# Editing an antibody Fv against a Hyphomicrobiales nucleotidyltransferase domain-containing protein

The target is a nucleotidyltransferase domain-containing protein from Hyphomicrobiales.

Target sequence: MKPRRRVETTAVDTEKLVRTLKRLRPALEAEGVSRLVVFGSRATGTAGPQSDLDIAIDVVPEARFSILDLIGVEHLLTDATGISANAFMLRSLDAPFRAEVDRKGIAVF

Starting Fv, numbered sequentially along each chain: VH: QVQLVQSGAEVKKPGASVKVSCKAFGYTFTSHGMHWVRQAPGQGLEWVGWIHPESGLTRYAQKFQGRVTMTRDTSISTAYMELSRLRSDDTAVYYCARRGSKDTKGMDSWGQGTMVTVSS VL: DIQMTQSPSSVSASVGDRVTIACQASQYVYNFLNWYQQRPGKAPQLLIYAITRLYSGVPSRFSGSGSGTDFTLTINSLQPEDFATYYCQQEDQLPVTFGGGTKLEIK

A model of the two together, with the target as the first chain:
């Protein structure tokens, strides 16, 4: 049979992505980030080569973390992965969307 | 002692461009974002945009998209704002303002301002 | 965009008076609410950050309070150098936005 594209390149690519993002944990935690979740097409395995990296984050309660800090995180993620990153504060998402990110996302840390 | 020193006043005709400089002293230039804020005569404060000096990443207020460019030269600790296709309602004092440390985050140090006058 | 609404737009007061200035954000800004003082002909200066925290060198007669969308700057026992324009500002979301300002004039 069949040959199929049996190589799970999407799974390997996701594993490499997660390892890369885990290496950023110390830098992200220094900025107050307490959770990092990959969502969207790269979490569901439907990403193409041009797909963005969709990232949701939480921060520790005492962090003074605003949109300008979030833009800095986007740059750090883009620079490290080579993939254009879109970063989102989980607290700023509406409840249905936040719940879907929690259910379908890949928690990096 | 943190200090931001801006270039001098400019008088321009409609349709021209202006480039304002802001030289930073007394801190590590690449450690702090830089805002640009303007104030038309007798008016309030209006945010123009922001640059992250290490990366060069920028964000602009929508009304300036396509007309403003913010850059920096890290070797001389200087930020720049260029505004093109000037019109009379761009007449304002333009300020650079440093974004404070992670404890403060506000615009904690301001340049002296650069008056840009656009008139026929 | 988050609209910042200040009131009053101006106030006349005497040295020694207590003045309050209100600022209302059109949506929640967490603790990214700052106050600036601008004396005539000068650049603005950071006065209060994180709603309540005095910036370095700011006299204790200044205080900030509030939460969520409703914020207040209070100046106790006004001094001659306090006659200026005051701006609130949010930096939680882009664009960064300022209130319209409150001009505090000597009576």
């Amino acid at each position: 049979m069949k040959p199929r594209r049996r190589v799970e390149t999407t799974a390997v690519d996701t594993e490499k992505l997660v390892r890369t993002l885990k290496r950023l944990r110390p830098a992200l935690e220094a900025e107050g980030v307490s959770r990092l979740v990959v969502f969207g097409s790269r979490a569901t395995g439907t990403a193409g080569p041009q797909s963005d990296l969709d990232i949701a984050i939480d921060v520790v309660p005492e962090a003074r973390f605003s949109i300008l800090d979030l833009i800095g995180v986007e740059h750090l993620l883009t620079d490290a992965t080579g993939i254009s990153a879109n970063a989102f504060m989980l607290r700023s998402l509406d409840a249905p969307f936040r719940a879907e990110v929690d259910r379908k996302g890949i928690a990096v840390f | 002692q943190v200090q931001l020193v801006q270039s001098g006043a400019e008088v321009k005709k409609p349709g021209a461009s202006v480039k304002v400089s802001c030289k930073a002293f007394g801190y590590t230039f690449t450690s702090h974002g830089m805002h640009w804020v303007r104030q038309a005569p007798g008016q309030g404060l209006e945010w123009v945009g922001w640059i992250h000096p290490e990366s060069g990443l920028t964000r602009y207020a929508q009304k300036f998209q396509g007309r403003v460019t913010m850059t920096r030269d890290t070797s001389i600790s200087t930020a720049y704002m260029e505004l093109s296709r000037l019109r009379s309602d761009d007449t304002a004092v333009y300020y650079c303002a440093r974004r404070g440390s992670k404890d403060t985050k506000g615009m904690d140090s301001w340049g002296q301002g650069t008056m840009v006058t656009v008139s026929s | 965009d988050i609209q910042m609404t200040q009131s009053p737009s101006s106030v006349s007061a005497s040295v020694g008076d207590r003045v309050t200035i209100a600022c209302q954000a059109s949506q929640y800004v967490y603790n990214f609410l700052n106050w600036y003082q601008q004396r005539p002909g000068k650049a603005p200066q950071l006065l209060i950050y994180a709603i309540t925290r005095l910036y370095s060198g700011v006299p204790s007669r200044f205080s900030g309070s509030g939460s969520g969308t409703d914020f207040t700057l209070t100046i106790n026992s006004l001094q001659p150098e306090d006659f200026a324009t005051y701006y609130c500002q949010q930096e939680d979301q882009l664009p960064v936005t300022f209130g319209g300002g409150t001009k505090l004039e000597i009576k």

All structures and binding changes described here are computational predictions, not measurements.

## Heavy-chain D103E and light-chain N31D

Benchmarked against the starting design, the variant with heavy-chain D103E and light-chain N31D ranks higher for predicted binding. The start has no reliably modelled placement on the target, so there are no old contacts to compare. Now Glu103 in CDR-H3 and Asp31 in CDR-L1 both hydrogen-bond through their backbones to target Arg64, and Asp31 adds a salt bridge to it.

A carboxylate suits the positively charged arginine, though neither edit can be credited alone. Both carry forward into the template, the best design so far, on which each new variant is built.

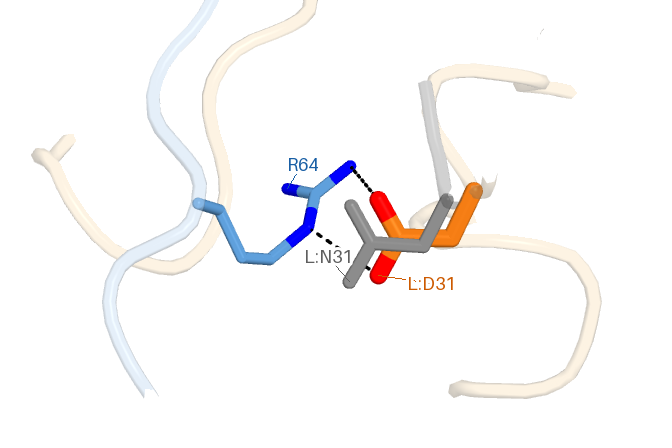
Light-chain N31D beside target Arg64, with the old side chain in gray, the new one in orange and the target in blue. Each close-up shows one of several predicted models, with close polar atoms joined by dashes; a bond that most other predictions lack is treated as absent in the text.

## Heavy-chain W50F and light-chain A50D

Carrying heavy-chain W50F and light-chain A50D, the modelled complex appears about as stable as the template's. In CDR-H2, Phe50 keeps tryptophan's contact with target Leu68 and also meets Ile71. In CDR-L2, Asp50 rests against target Arg64 as alanine does, and adds a salt bridge.

However, heavy-chain Thr104 and light-chain Asp31 lose their backbone hydrogen bonds to Arg64, and light-chain Arg53 brings a like charge near it. The gains and losses may cancel, and neither edit is kept.

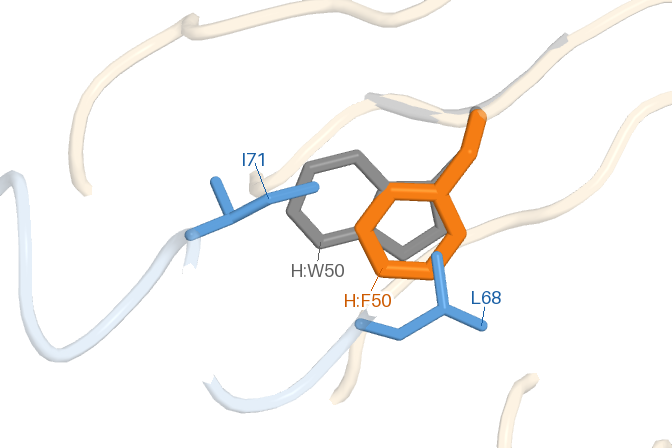
Heavy-chain W50F with target Leu68 and Ile71, the old binder superposed on the new pose.

## Heavy-chain H52Q

The predicted binding outcome for heavy-chain H52Q, compared with the template, is a gain. His52 in CDR-H2 has no consistent contact with the target, and Gln52 only grazes target Gly72. So faint a contact does not explain the improvement. H52Q joins the template.

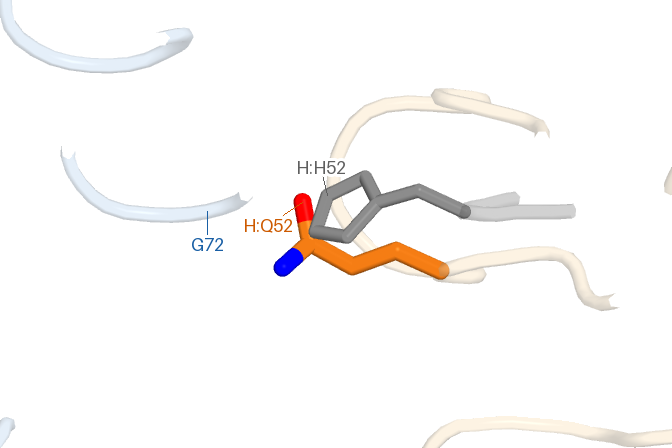
Heavy-chain H52Q near target Gly72.

## Heavy-chain K102R and K105N

Set against the template, the variant with heavy-chain K102R and K105N ranks lower for predicted binding. In CDR-H3, position 102 trades a hydrogen bond to the backbone of target Ala30 for a salt bridge with Glu31. Asn105 still touches and hydrogen-bonds to target Arg64, but lacks lysine's salt bridge with Asp69. That missing charge pair is a plausible cost, although the edits are not separated here. Both are dropped.

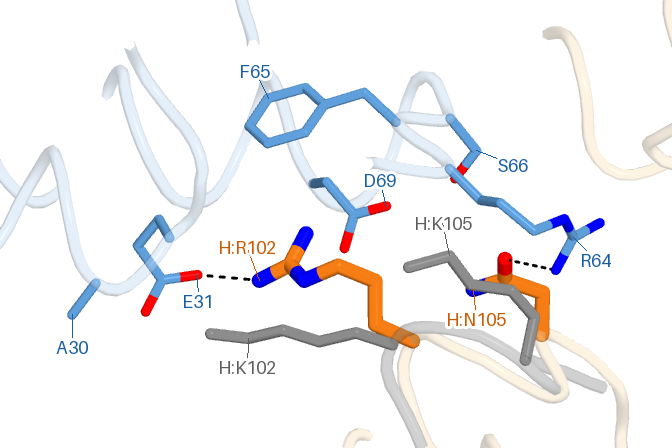
Heavy-chain K102R and K105N among target Ala30, Glu31, Arg64 and Asp69.

## Light-chain D31W

With light-chain D31W, the computed complex looks less stable than the template's. Trp31 lies against target Arg64 but makes neither the salt bridge nor the backbone hydrogen bond of Asp31. Heavy-chain Glu103 picks up a salt bridge to Arg64, while heavy-chain Thr104 loses its hydrogen bond there. Aromatic bulk seems a poor substitute for negative charge at this spot, and Asp31 stays.

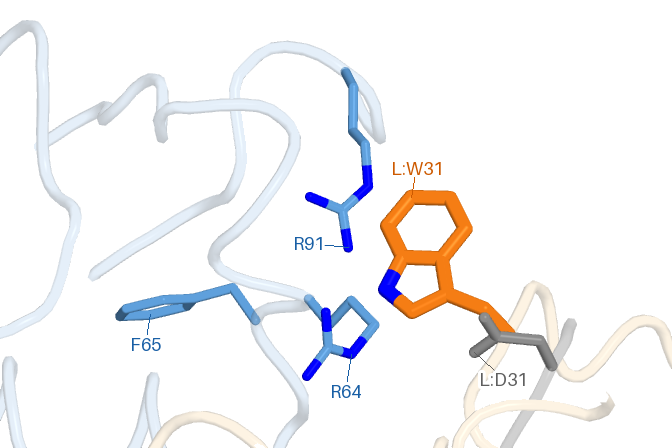
Light-chain D31W with target Arg64, Phe65 and Arg91.

## Heavy-chain K105S

For heavy-chain K105S, the expected result relative to the template is a loss of binding. Serine still hydrogen-bonds to target Arg64, but the salt bridge from position 105 to target Asp69 disappears. Heavy-chain Lys102 pairs with Asp69 instead, and its neighbours Glu103 and Thr104 lose their backbone bonds to Arg64.

Asparagine and serine are both short and neutral, which suggests that this position needs length and positive charge to link Arg64 and Asp69. The template keeps Lys105.

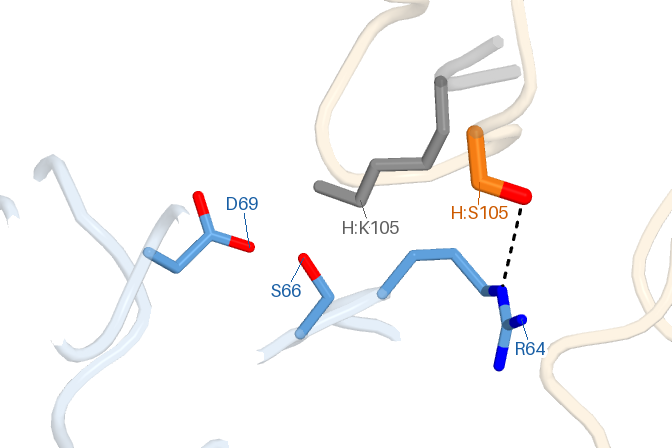
Heavy-chain K105S with target Arg64, Ser66 and Asp69.

## Light-chain V96F

Compared with the template, the light-chain V96F variant places higher for predicted binding. Val96 in CDR-L3 makes no lasting target contact, whereas Phe96 reaches Ile67 and Leu68 on a target helix. Light-chain Leu94 gives up its contact with Leu68, and heavy-chain Lys105 gains one with target Ser66. The larger side chain probably covers hydrophobic surface that valine cannot reach. V96F carries forward.

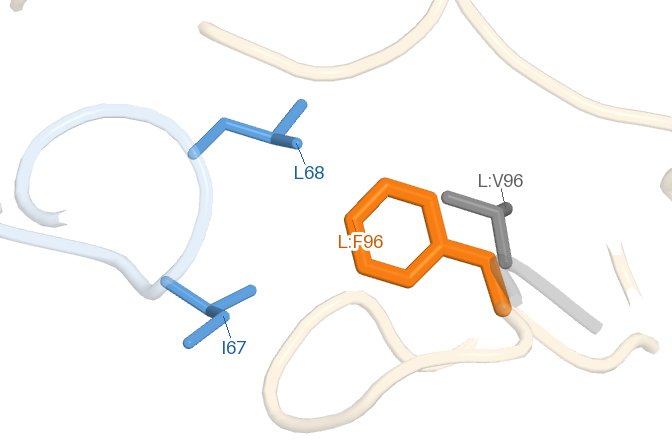
Light-chain V96F beside target Ile67 and Leu68.

## Heavy-chain R59M and light-chain A50W

Bearing heavy-chain R59M and light-chain A50W, the modelled complex appears far less stable than the template's. Met59 in CDR-H2 keeps arginine's contact with target Ile71 and adds Leu68. Light-chain Trp50 sits against target Arg64, as alanine does, but heavy-chain Glu103 and Lys105 lose their hydrogen bonds to that residue.

The bulky indole may disturb the network around Arg64, though R59M could share the blame. Neither edit is retained.

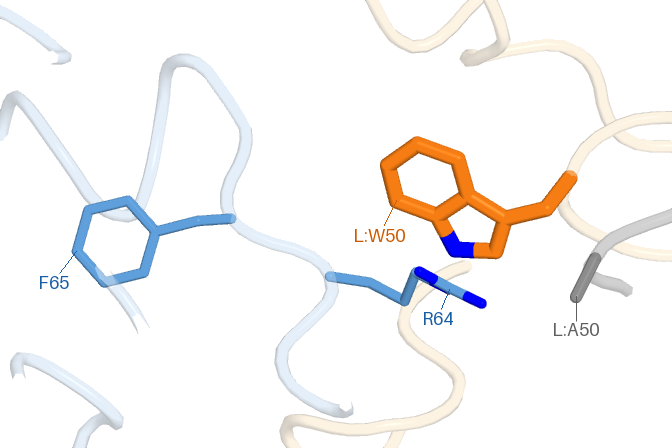
Light-chain A50W with target Arg64 and Phe65.

## Heavy-chain K102R and light-chain F96L

The predicted effect of heavy-chain K102R with light-chain F96L is a loss of binding relative to the template. In the current template, Lys102 forms a salt bridge with target Glu31. Arg102 still touches Glu31 but exchanges the bridge for a hydrogen bond to the backbone of target Ala30. Leu96 loses phenylalanine's hold on target Ile67 and Leu68. Either change could account for the drop, and both are discarded.

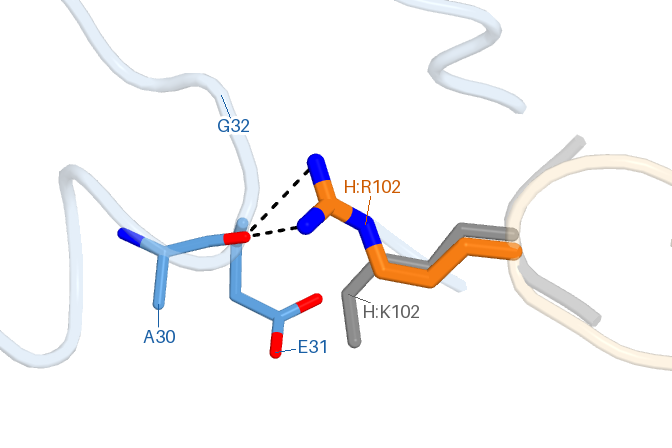
Heavy-chain K102R near target Ala30, Glu31 and Gly32.

## Light-chain D31E

Benchmarked against the template, the light-chain D31E variant ranks about equally for predicted binding. Glu31 preserves the salt bridge with target Arg64 but not the backbone hydrogen bond. Read alongside D31W, this suggests that negative charge matters more here than exact side-chain length. Asp31 remains in place.

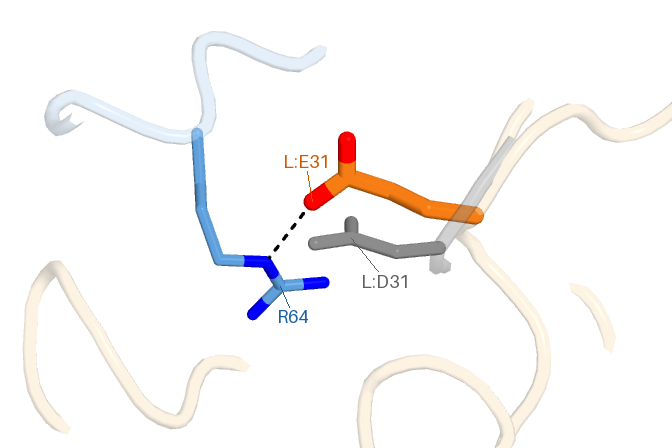
Light-chain D31E beside target Arg64.

## Light-chain R53E

With light-chain R53E, the complex is predicted to be about as stable as the template's. Arg53 in CDR-L2 only brushes target Arg64, and Glu53 has no persistent target contact. Reversing a charge near an arginine looks attractive, but this position is probably too peripheral to profit. The edit is not kept.

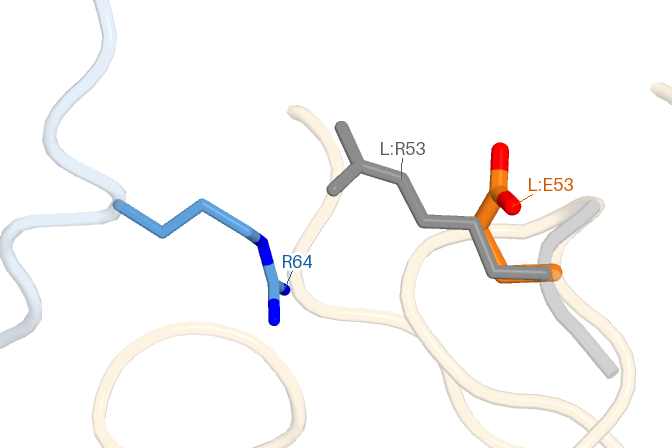
Light-chain R53E and target Arg64.

## Heavy-chain S55T

The computed binding outcome for heavy-chain S55T, with the template as the reference, is a wash. Serine and threonine at this CDR-H2 position both lean on target His75, and the extra methyl group seems to add little. The template retains Ser55.

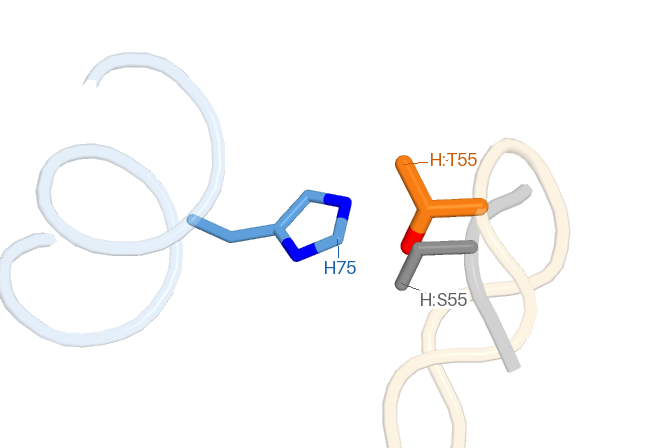
Heavy-chain S55T next to target His75.

## Heavy-chain E103N

Judged against the template, the heavy-chain E103N variant ranks lower for predicted binding. Glu103 hydrogen-bonds through its backbone to target Arg64, while Asn103 merely skims target Glu62, Ala63 and Arg64. Arg64 finds other partners, including light-chain Asn34 and Glu91, but loses its hydrogen bond with heavy-chain Lys105.

Because Glu103 makes its contact through the backbone, its side chain may act indirectly, through loop shape or local charge. Glu103 stays.

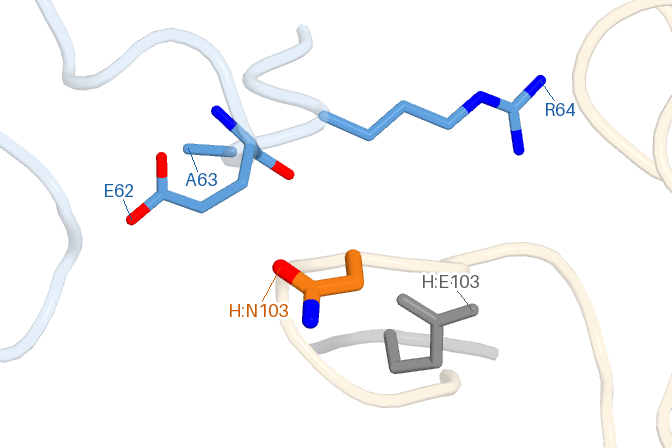
Heavy-chain E103N with target Glu62, Ala63 and Arg64.

## Heavy-chain K102H

Carrying heavy-chain K102H, the modelled complex seems less stable than the template's. Lys102 lies against target Glu31 and forms a salt bridge with it, whereas His102 makes only glancing contact with target Ala30, Glu31 and Arg64. Histidine is shorter and mostly uncharged at neutral pH, which likely makes it a poorer partner for the glutamate. Lys102 is retained.

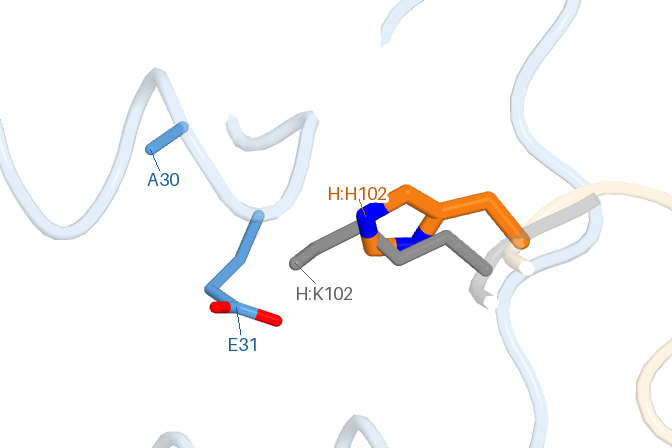
Heavy-chain K102H near target Ala30 and Glu31.

## Light-chain F96M

For light-chain F96M, predicted binding comes out roughly level with the template. Met96 keeps the contact with target Leu68 but not with Ile67, and light-chain Leu94 returns to Leu68. An aromatic ring therefore seems dispensable if the side chain reaches the helix, as methionine does and valine and leucine do not. Phe96 stays in the template.

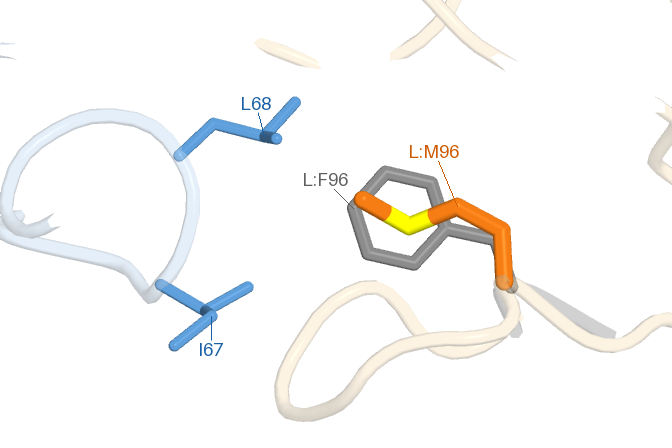
Light-chain F96M with target Ile67 and Leu68.

## Heavy-chain W50M

Next to the template, the heavy-chain W50M variant ranks far lower for predicted binding. In this template Trp50 covers target Leu68 and Ile71. Met50 holds neither, and light-chain Phe96 also loses target Ile67. Since phenylalanine keeps the Leu68 and Ile71 contacts in the earlier paired variant, a broad, rigid ring appears to matter at heavy-chain position 50. The edit is dropped.

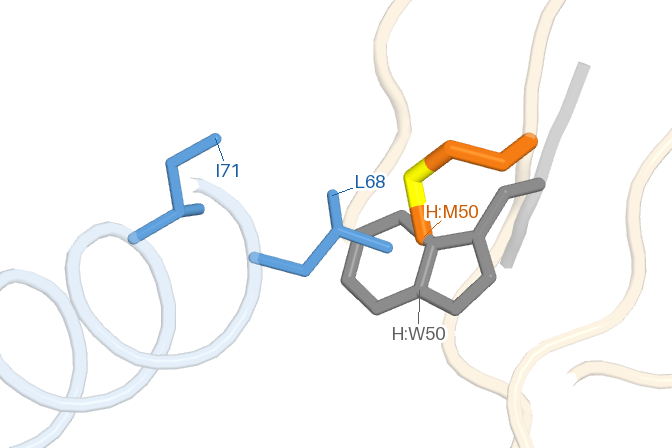
Heavy-chain W50M with target Leu68 and Ile71.

## Light-chain L94F

With light-chain L94F, the computed complex appears less stable than the template's. Leu94 in CDR-L3 touches target Ile67, and Phe94 extends to Leu68 and Ile71 as well. These added contacts do not explain the loss, but they show that wider contact need not improve a prediction. Leu94 is kept.

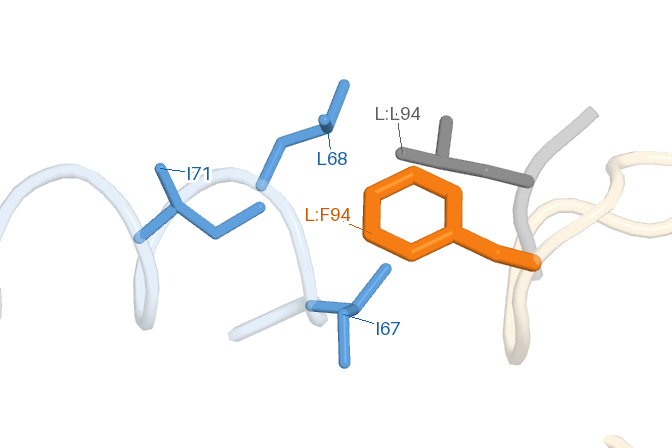
Light-chain L94F with target Ile67, Leu68 and Ile71.

## Heavy-chain H52Q and D103E with light-chain N31D and V96F

The best design overall combines heavy-chain H52Q and D103E with light-chain N31D and V96F. It ranks far above the start for predicted binding, and its interface is modelled with moderate confidence.

Final Fv: VH: QVQLVQSGAEVKKPGASVKVSCKAFGYTFTSHGMHWVRQAPGQGLEWVGWIQPESGLTRYAQKFQGRVTMTRDTSISTAYMELSRLRSDDTAVYYCARRGSKETKGMDSWGQGTMVTVSS VL: DIQMTQSPSSVSASVGDRVTIACQASQYVYDFLNWYQQRPGKAPQLLIYAITRLYSGVPSRFSGSGSGTDFTLTINSLQPEDFATYYCQQEDQLPFTFGGGTKLEIK

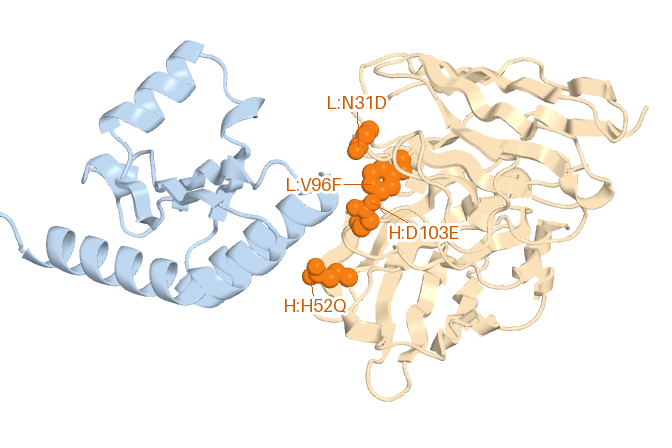
The whole final complex, with the target in pale blue, the binder in pale orange and the side chains that differ from the start as orange spheres.

## What the predictions favor for this target

Around the target's loop residue Arg64, the predictions favor a polar network: an acidic side chain at light-chain position 31, with backbone hydrogen bonds from heavy-chain Glu103 and Thr104. Light-chain Phe32 and the small Ala50 lie against the same arginine. The target's acidic residues call for long, positive partners in CDR-H3, with heavy-chain Lys102 facing Glu31, and heavy-chain Lys105 and the untested Arg99 facing Asp69.

The target's helical patch of Ile67, Leu68 and Ile71 is best served by an aromatic ring at heavy-chain position 50, phenylalanine or methionine at light-chain position 96, and leucine at light-chain position 94. Glutamine is favored over histidine at heavy-chain position 52, for reasons the contacts leave open.

The predictions argue against short, neutral replacements at heavy-chain positions 102, 103 and 105, and against large rings at light-chain positions 31 and 94. The changes most worth avoiding are heavy-chain W50M and the pairing of heavy-chain R59M with light-chain A50W.